Side-chain swaps in a nanobody modelled against FliW

The starting design is a 120-residue nanobody, modelled with all three CDR loops and part of its framework lying against the flagellar assembly protein FliW from Micrococcales. The structures are computed, and every effect on binding described here comes from a calculation on the interface rather than from an experiment.

Target sequence, which may be one domain of the protein: MSAVLDMKRSDFNTSVTFVQPLVGFGGYSDFALEPLDESGVLFSLSAVHETGPHMFLLDPAPFFPQYVPVADASVADILGTDTPRVLVIVTPGSDASEHTANLLAPVLVNPETGAAMQAVLEDDSWPLRAPFN

Starting nanobody: DVQLVESGGGLVQPGGSLRLSCAASGDTRSFFYIGWYRQAPGKQRELVATIFLSGIKRYADSVKGRFTISRDNAKNTVYLQMNSLRPEDTAVYYCNAGSLYIGGKFSEYWGQGTLVTVSS

Modelled complex:
Amino acid sequence: MSAVLDMKRSDFNTSVTFVQPLVGFGGYSDFALEPLDESGVLFSLSAVHETGPHMFLLDPAPFFPQYVPVADASVADILGTDTPRVLVIVTPGSDASEHTANLLAPVLVNPETGAAMQAVLEDDSWPLRAPFN
Amino acid sequence: DVQLVESGGGLVQPGGSLRLSCAASGDTRSFFYIGWYRQAPGKQRELVATIFLSGIKRYADSVKGRFTISRDNAKNTVYLQMNSLRPEDTAVYYCNAGSLYIGGKFSEYWGQGTLVTVSS
């Protein structure tokens, strides 16, 4: 079973715990999620452990209006919500034309508990390195 | 580095129109977004309008249908066309932009502000 995720959900926690590790970053589960702009579209995700990873996340809605993320139904049981906050990882480039977003594997957050996971979407045609237009 | 300079503020009667300009200089190719906030006396700063890197525009509900944000890439300038102005639109209007850089740095930029007064 699959569910279309609501990209317009705007509430979030500033502290998140990954119930499944981010790919490539096993051993880190506790992160700070902090907005970088006043409108709340760009975020810093930083492991609480000082030597842990740091990355950027963004709200995909104002950047990818055609994005329709559909996750496996097990995600609701794992996260404890069927309406998670949807964020995507941004990889910076040397300028805006080279920035990319991971639309295939969003980061999903339960806004009530801070439980988080990265989920690979059912539709694998979504790009791992989507350019911003 | 980036500088944002607003212009076009002034005194206008209710129902009038005004166009604000934000001239951007420096490394403007790294903007994720650029737009306008406003702050009225005794109130918190609030979003008015934003253009995102995608070209998508977002407006505050209070200005939808009356204000239009646009961008002239050749001039590195963003405009806010304000029509059907109301006394409630009286505020200092600030240009704001955010840039993401390789190496994990994010920078937010603000202009000095331009005063718009809507009064008879």

Residues are numbered sequentially along each chain, not by an antibody scheme. In CDR1, F32 rests on target F63, H99 and F132, Y33 lies against target D37, and R29 forms a salt bridge with target D95. CDR2 gathers around target P62 and F63. From CDR3, L100 packs against target F56, P92 and H99, and F106 against target L36 and L42, while the framework meets target E38. Each trial alters the incumbent, the best design so far, and is compared with it.

The first trial, F31I in CDR1, ranks lower. F31 only grazes target A96, yet the variant has no reliable docked position. The contacts do not explain this, though the phenylalanine may help shape its own loop.

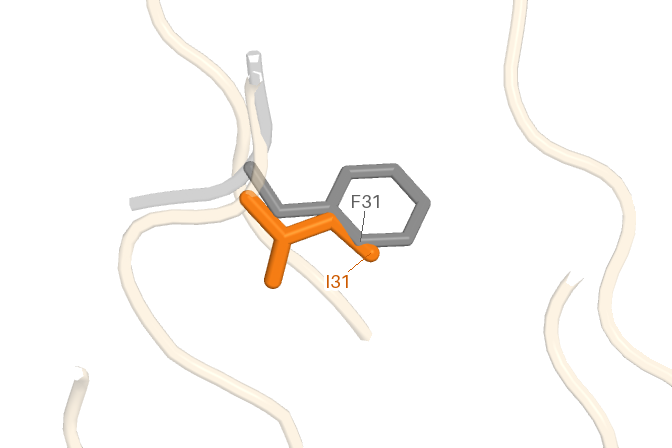
F31I, with no target residue near enough to draw; the close-ups show the old side chain in gray, the new in orange and target residues in blue. Dashes in these pictures mark polar contacts in a single prediction; the text goes by what most predictions agree on, which may be fewer bonds.

The neighboring swap, F32A, is predicted to be deleterious. The binder's ring lies on target F63, H99 and F132, and with alanine the complex can no longer be modelled with confidence. A methyl group probably leaves too much of this largely aromatic patch uncovered.

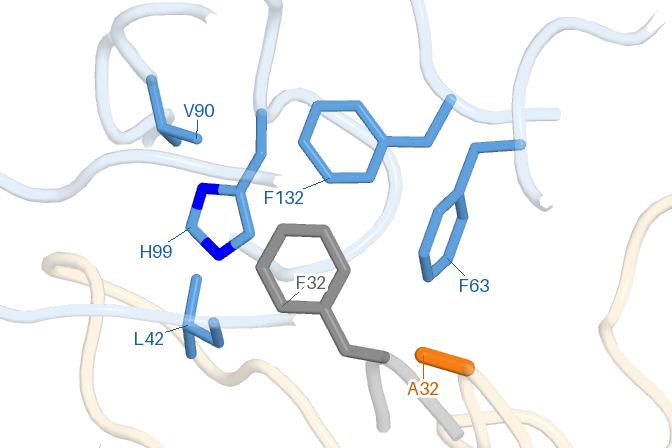
F32A with target L42, F63, V90, H99 and F132.

F52Y, in CDR2, is predicted to improve binding greatly. The phenylalanine packs against target V41, P62 and F63. Tyrosine keeps V41 and F63 and adds hydrogen bonds to target D37 and S39, which suggests that its hydroxyl finds polar partners at the rim of a nonpolar surface. The surroundings adjust too: binder Y33 and Y37 gain hydrogen bonds to the target backbone, S54 loses one, and F32 trades target H99 for L58. This variant becomes the incumbent.

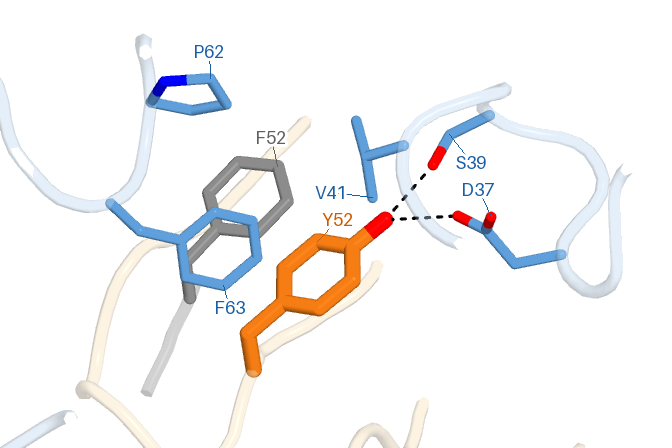
F52Y with target D37, S39, V41, P62 and F63.

The double swap I56P/R58V, further along CDR2, ranks higher. Proline sits on target P62 and F63, as isoleucine does. The arginine only brushes target S39, V41 and P62, whereas valine settles against S39 and against L5, near the target's N terminus. Framework L47 also gains contact with target M7 and E38. A stiffer loop and a compact nonpolar side chain could each help, but the trial cannot separate them. Both swaps are carried forward.

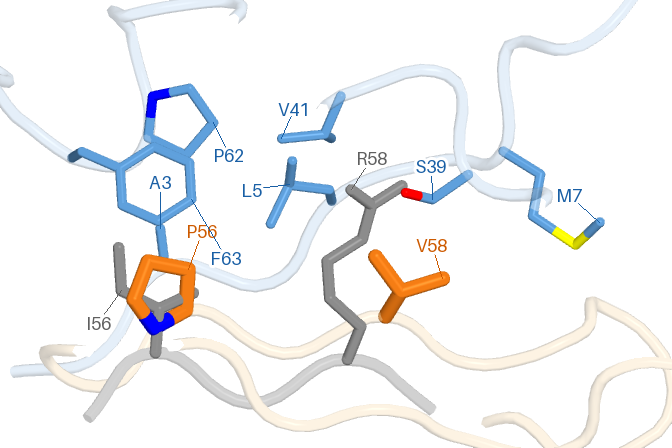
I56P/R58V with target A3, L5, M7, S39, V41, P62 and F63.

S54D, in the same loop, is predicted to be neutral. The serine touches target F132, while aspartate finds no lasting partner, and binder L53 slips off target A96. These contacts seem to contribute little, and the incumbent keeps its serine.

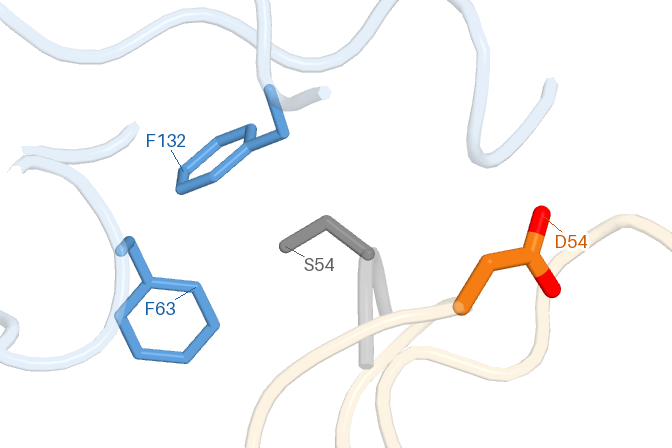
S54D with target F63 and F132.

The calculation strongly disfavors P56G, also in CDR2. Proline covers target P62 and F63, but glycine scarcely reaches P62. Binder K57 loses its backbone hydrogen bonds to target A3 and L5, and L47 leaves target M7. Since isoleucine and proline both cover the P62 and F63 patch, the likeliest cause is the missing nonpolar side chain, perhaps compounded by glycine's flexibility.

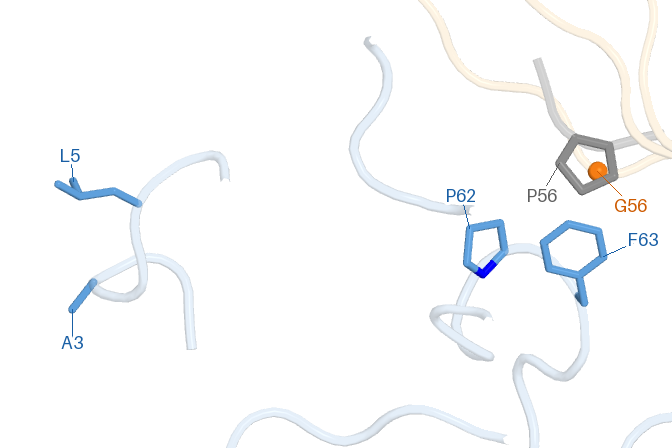
P56G with target A3, L5, P62 and F63.

With V58L, at the end of CDR2, the ranking is about the same. Leucine retains valine's contacts with target L5 and S39 and extends to D6 and M7. A larger footprint on the target's N-terminal stretch thus brings no clear predicted gain, and valine stays.

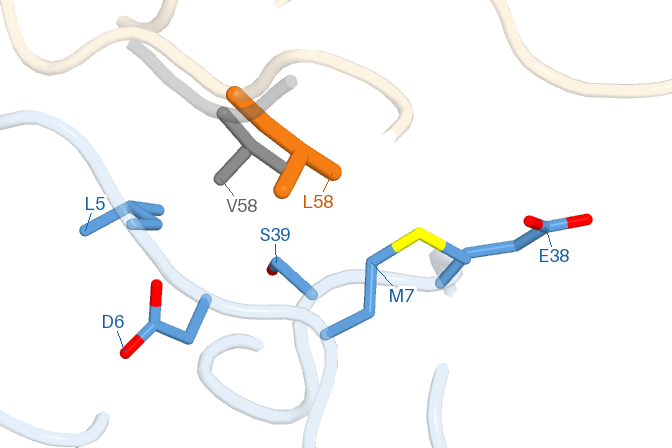
V58L with target L5, D6, M7, E38 and S39.

In CDR3, L100E is expected to reduce affinity sharply. In the incumbent, the leucine nestles among target L42, F56 and P92, and the glutamate variant yields no dependable arrangement of the two proteins. Burying a carboxylate among nonpolar groups costs it its water without offering a countercharge, which plausibly accounts for the result.

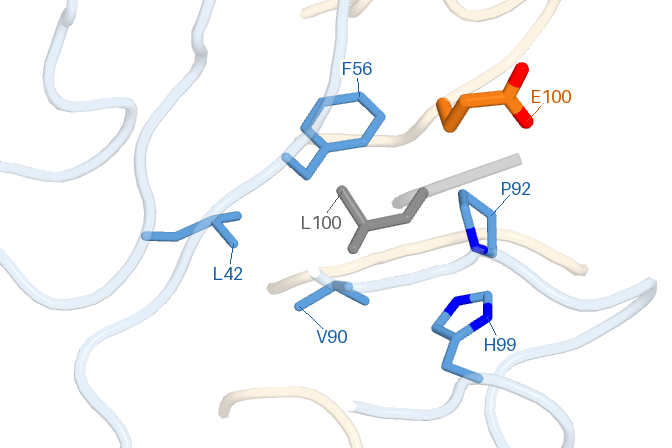
L100E with target L42, F56, V90, P92 and H99.

F32E returns to CDR1 and ranks far lower. The phenylalanine now lies among target L42, L58, F63 and F132, and with glutamate the docking becomes uncertain. The swap removes the ring, as alanine does, and also brings charge into a hydrophobic pocket that appears ill suited to it.

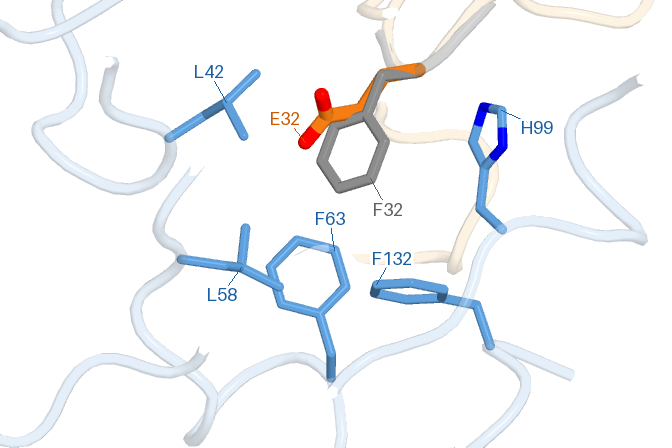
F32E, with the variant laid onto the earlier design's pose, beside target L42, L58, F63, H99 and F132.

Y33H/F106I, which alters CDR1 and CDR3 together, is predicted to impair binding severely. Y33 hydrogen bonds to the backbone of target L36 and packs against D37 and L42, while F106 lies on target L36 and F56. No trustworthy model of the variant complex emerges. Histidine is more polar than tyrosine and isoleucine lacks phenylalanine's flat face, so either or both could be responsible.

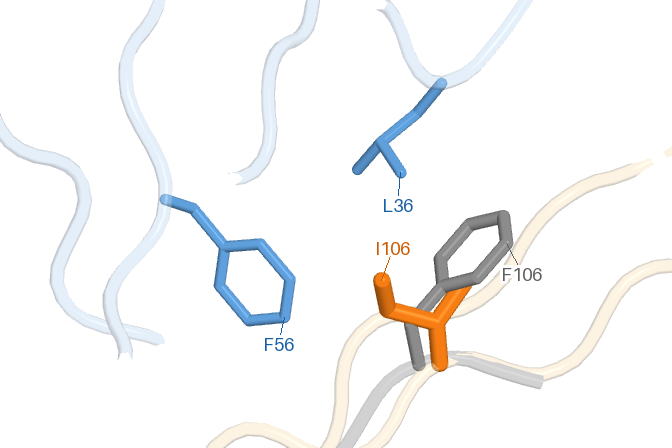
The F106I swap of this pair, with target L36 and F56.

Y33E, a single swap in CDR1, is strongly disfavored by the calculation. The tyrosine's contacts with target L36, D37 and L42 give way to a complex with no well-defined placement. Glutamate would put a negative charge beside target D37 and remove nonpolar surface, so repulsion and poorer packing are both reasonable explanations.

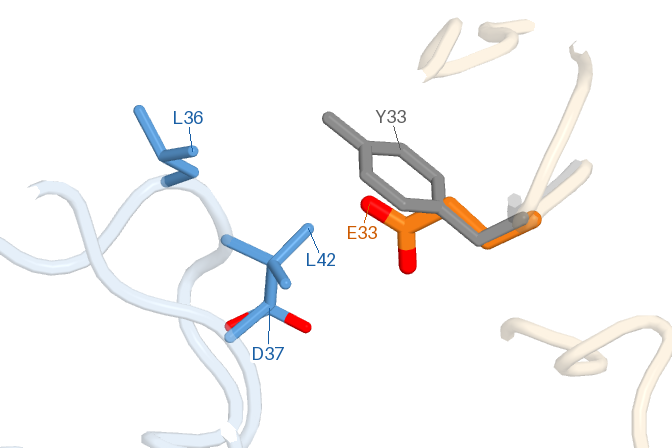
Y33E, with the variant laid onto the earlier design's pose, beside target L36, D37 and L42.

At the same position, Y33L leaves the ranking essentially unchanged. Leucine still packs against target D37, although the hydrogen bond to L36 and the contact with L42 disappear, and binder L100 also leaves target L42. Neither the ring nor the hydroxyl appears essential, which points to glutamate's charge as the problem in the previous trial. The incumbent retains tyrosine.

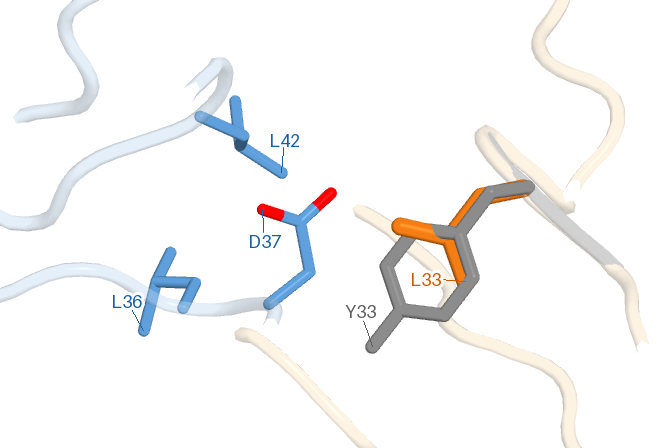
Y33L with target L36, D37 and L42.

F32Y, another CDR1 swap, is predicted to be highly deleterious. Phenylalanine fits among target L42, L58, F63 and F132, but the tyrosine variant cannot be placed convincingly. The added hydroxyl probably lacks room or a partner in this pocket. The same chemical change is favored at binder position 52, where polar target residues are within reach.

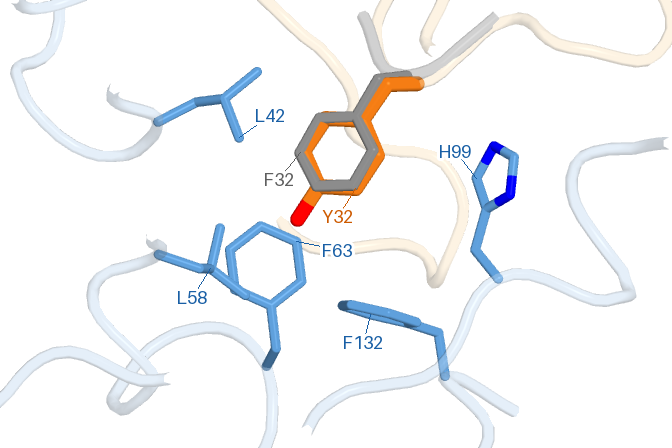
F32Y with target L42, L58, F63, H99 and F132.

L53F, in CDR2, is expected to enhance affinity. Leucine touches target A96 and F132, and phenylalanine keeps both while reaching H99, so the broader ring seems to cover this partly aromatic surface more fully. The gain comes even though binder K57 loses its backbone bonds to target A3 and L5 and L47 parts from target M7. Those N-terminal contacts therefore look dispensable, and their loss alone is unlikely to explain P56G. The swap enters the incumbent.

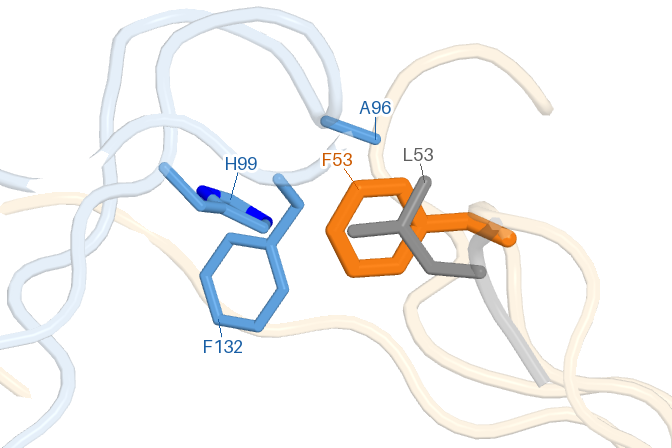
L53F with target A96, H99 and F132.

F32L, in CDR1, ranks much lower. In this incumbent the ring contacts target L42, L58, H99 and F132. Leucine holds L42 and F132 and picks up N133, but loses L58 and H99. Binder Y33 also loses its bond to target L36, and F53 leaves target H99, although L100 gains contacts there. Hydrophobicity alone seems insufficient: taken with the alanine, glutamate and tyrosine variants, this suggests a pocket matched to phenylalanine's size, flatness and lack of polarity.

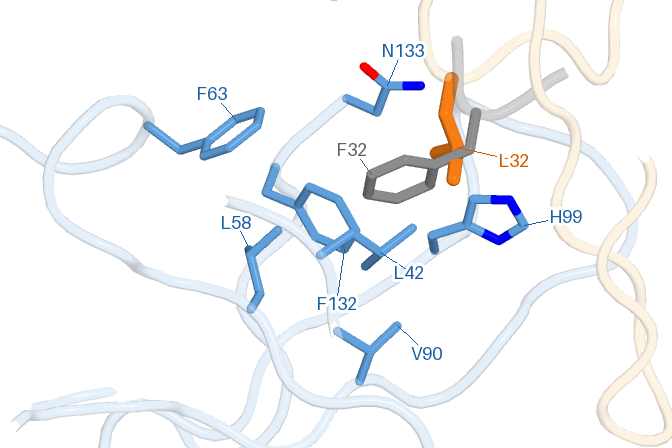
F32L with target L42, L58, F63, V90, H99, F132 and N133.

The best design overall carries F52Y/L53F/I56P/R58V, all in CDR2. It ranks far higher than the starting nanobody, and its interface is predicted with confidence.

Final nanobody: DVQLVESGGGLVQPGGSLRLSCAASGDTRSFFYIGWYRQAPGKQRELVATIYFSGPKVYADSVKGRFTISRDNAKNTVYLQMNSLRPEDTAVYYCNAGSLYIGGKFSEYWGQGTLVTVSS

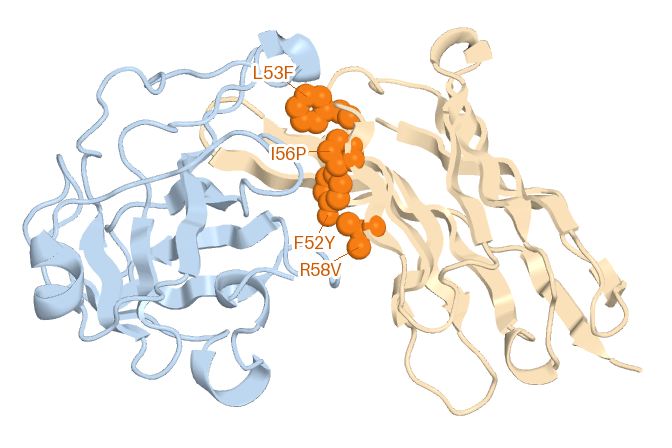
The whole final complex, with the target in pale blue, the binder in pale orange and the side chains that differ from the start as orange spheres.

Against FliW, the predictions favor a nonpolar core with hydrogen bonds at its edge. The core rests on binder F32, in the pocket formed by target L42, L58, H99 and F132, and on binder L100, against target L42, F56 and P92. Around it, the calculation prefers tyrosine at binder position 52 to engage target D37 and S39, phenylalanine at 53 to span target A96, H99 and F132, and a nonpolar side chain such as proline at 56 to cover target P62 and F63. Binder position 33 accepts tyrosine or leucine, 54 serine or aspartate, and 58 valine or leucine. The changes predicted to be harmful, and so best avoided, are glutamate at 32, 33 or 100, any tested replacement of F32, glycine at 56, isoleucine at 31, and the Y33H/F106I pair.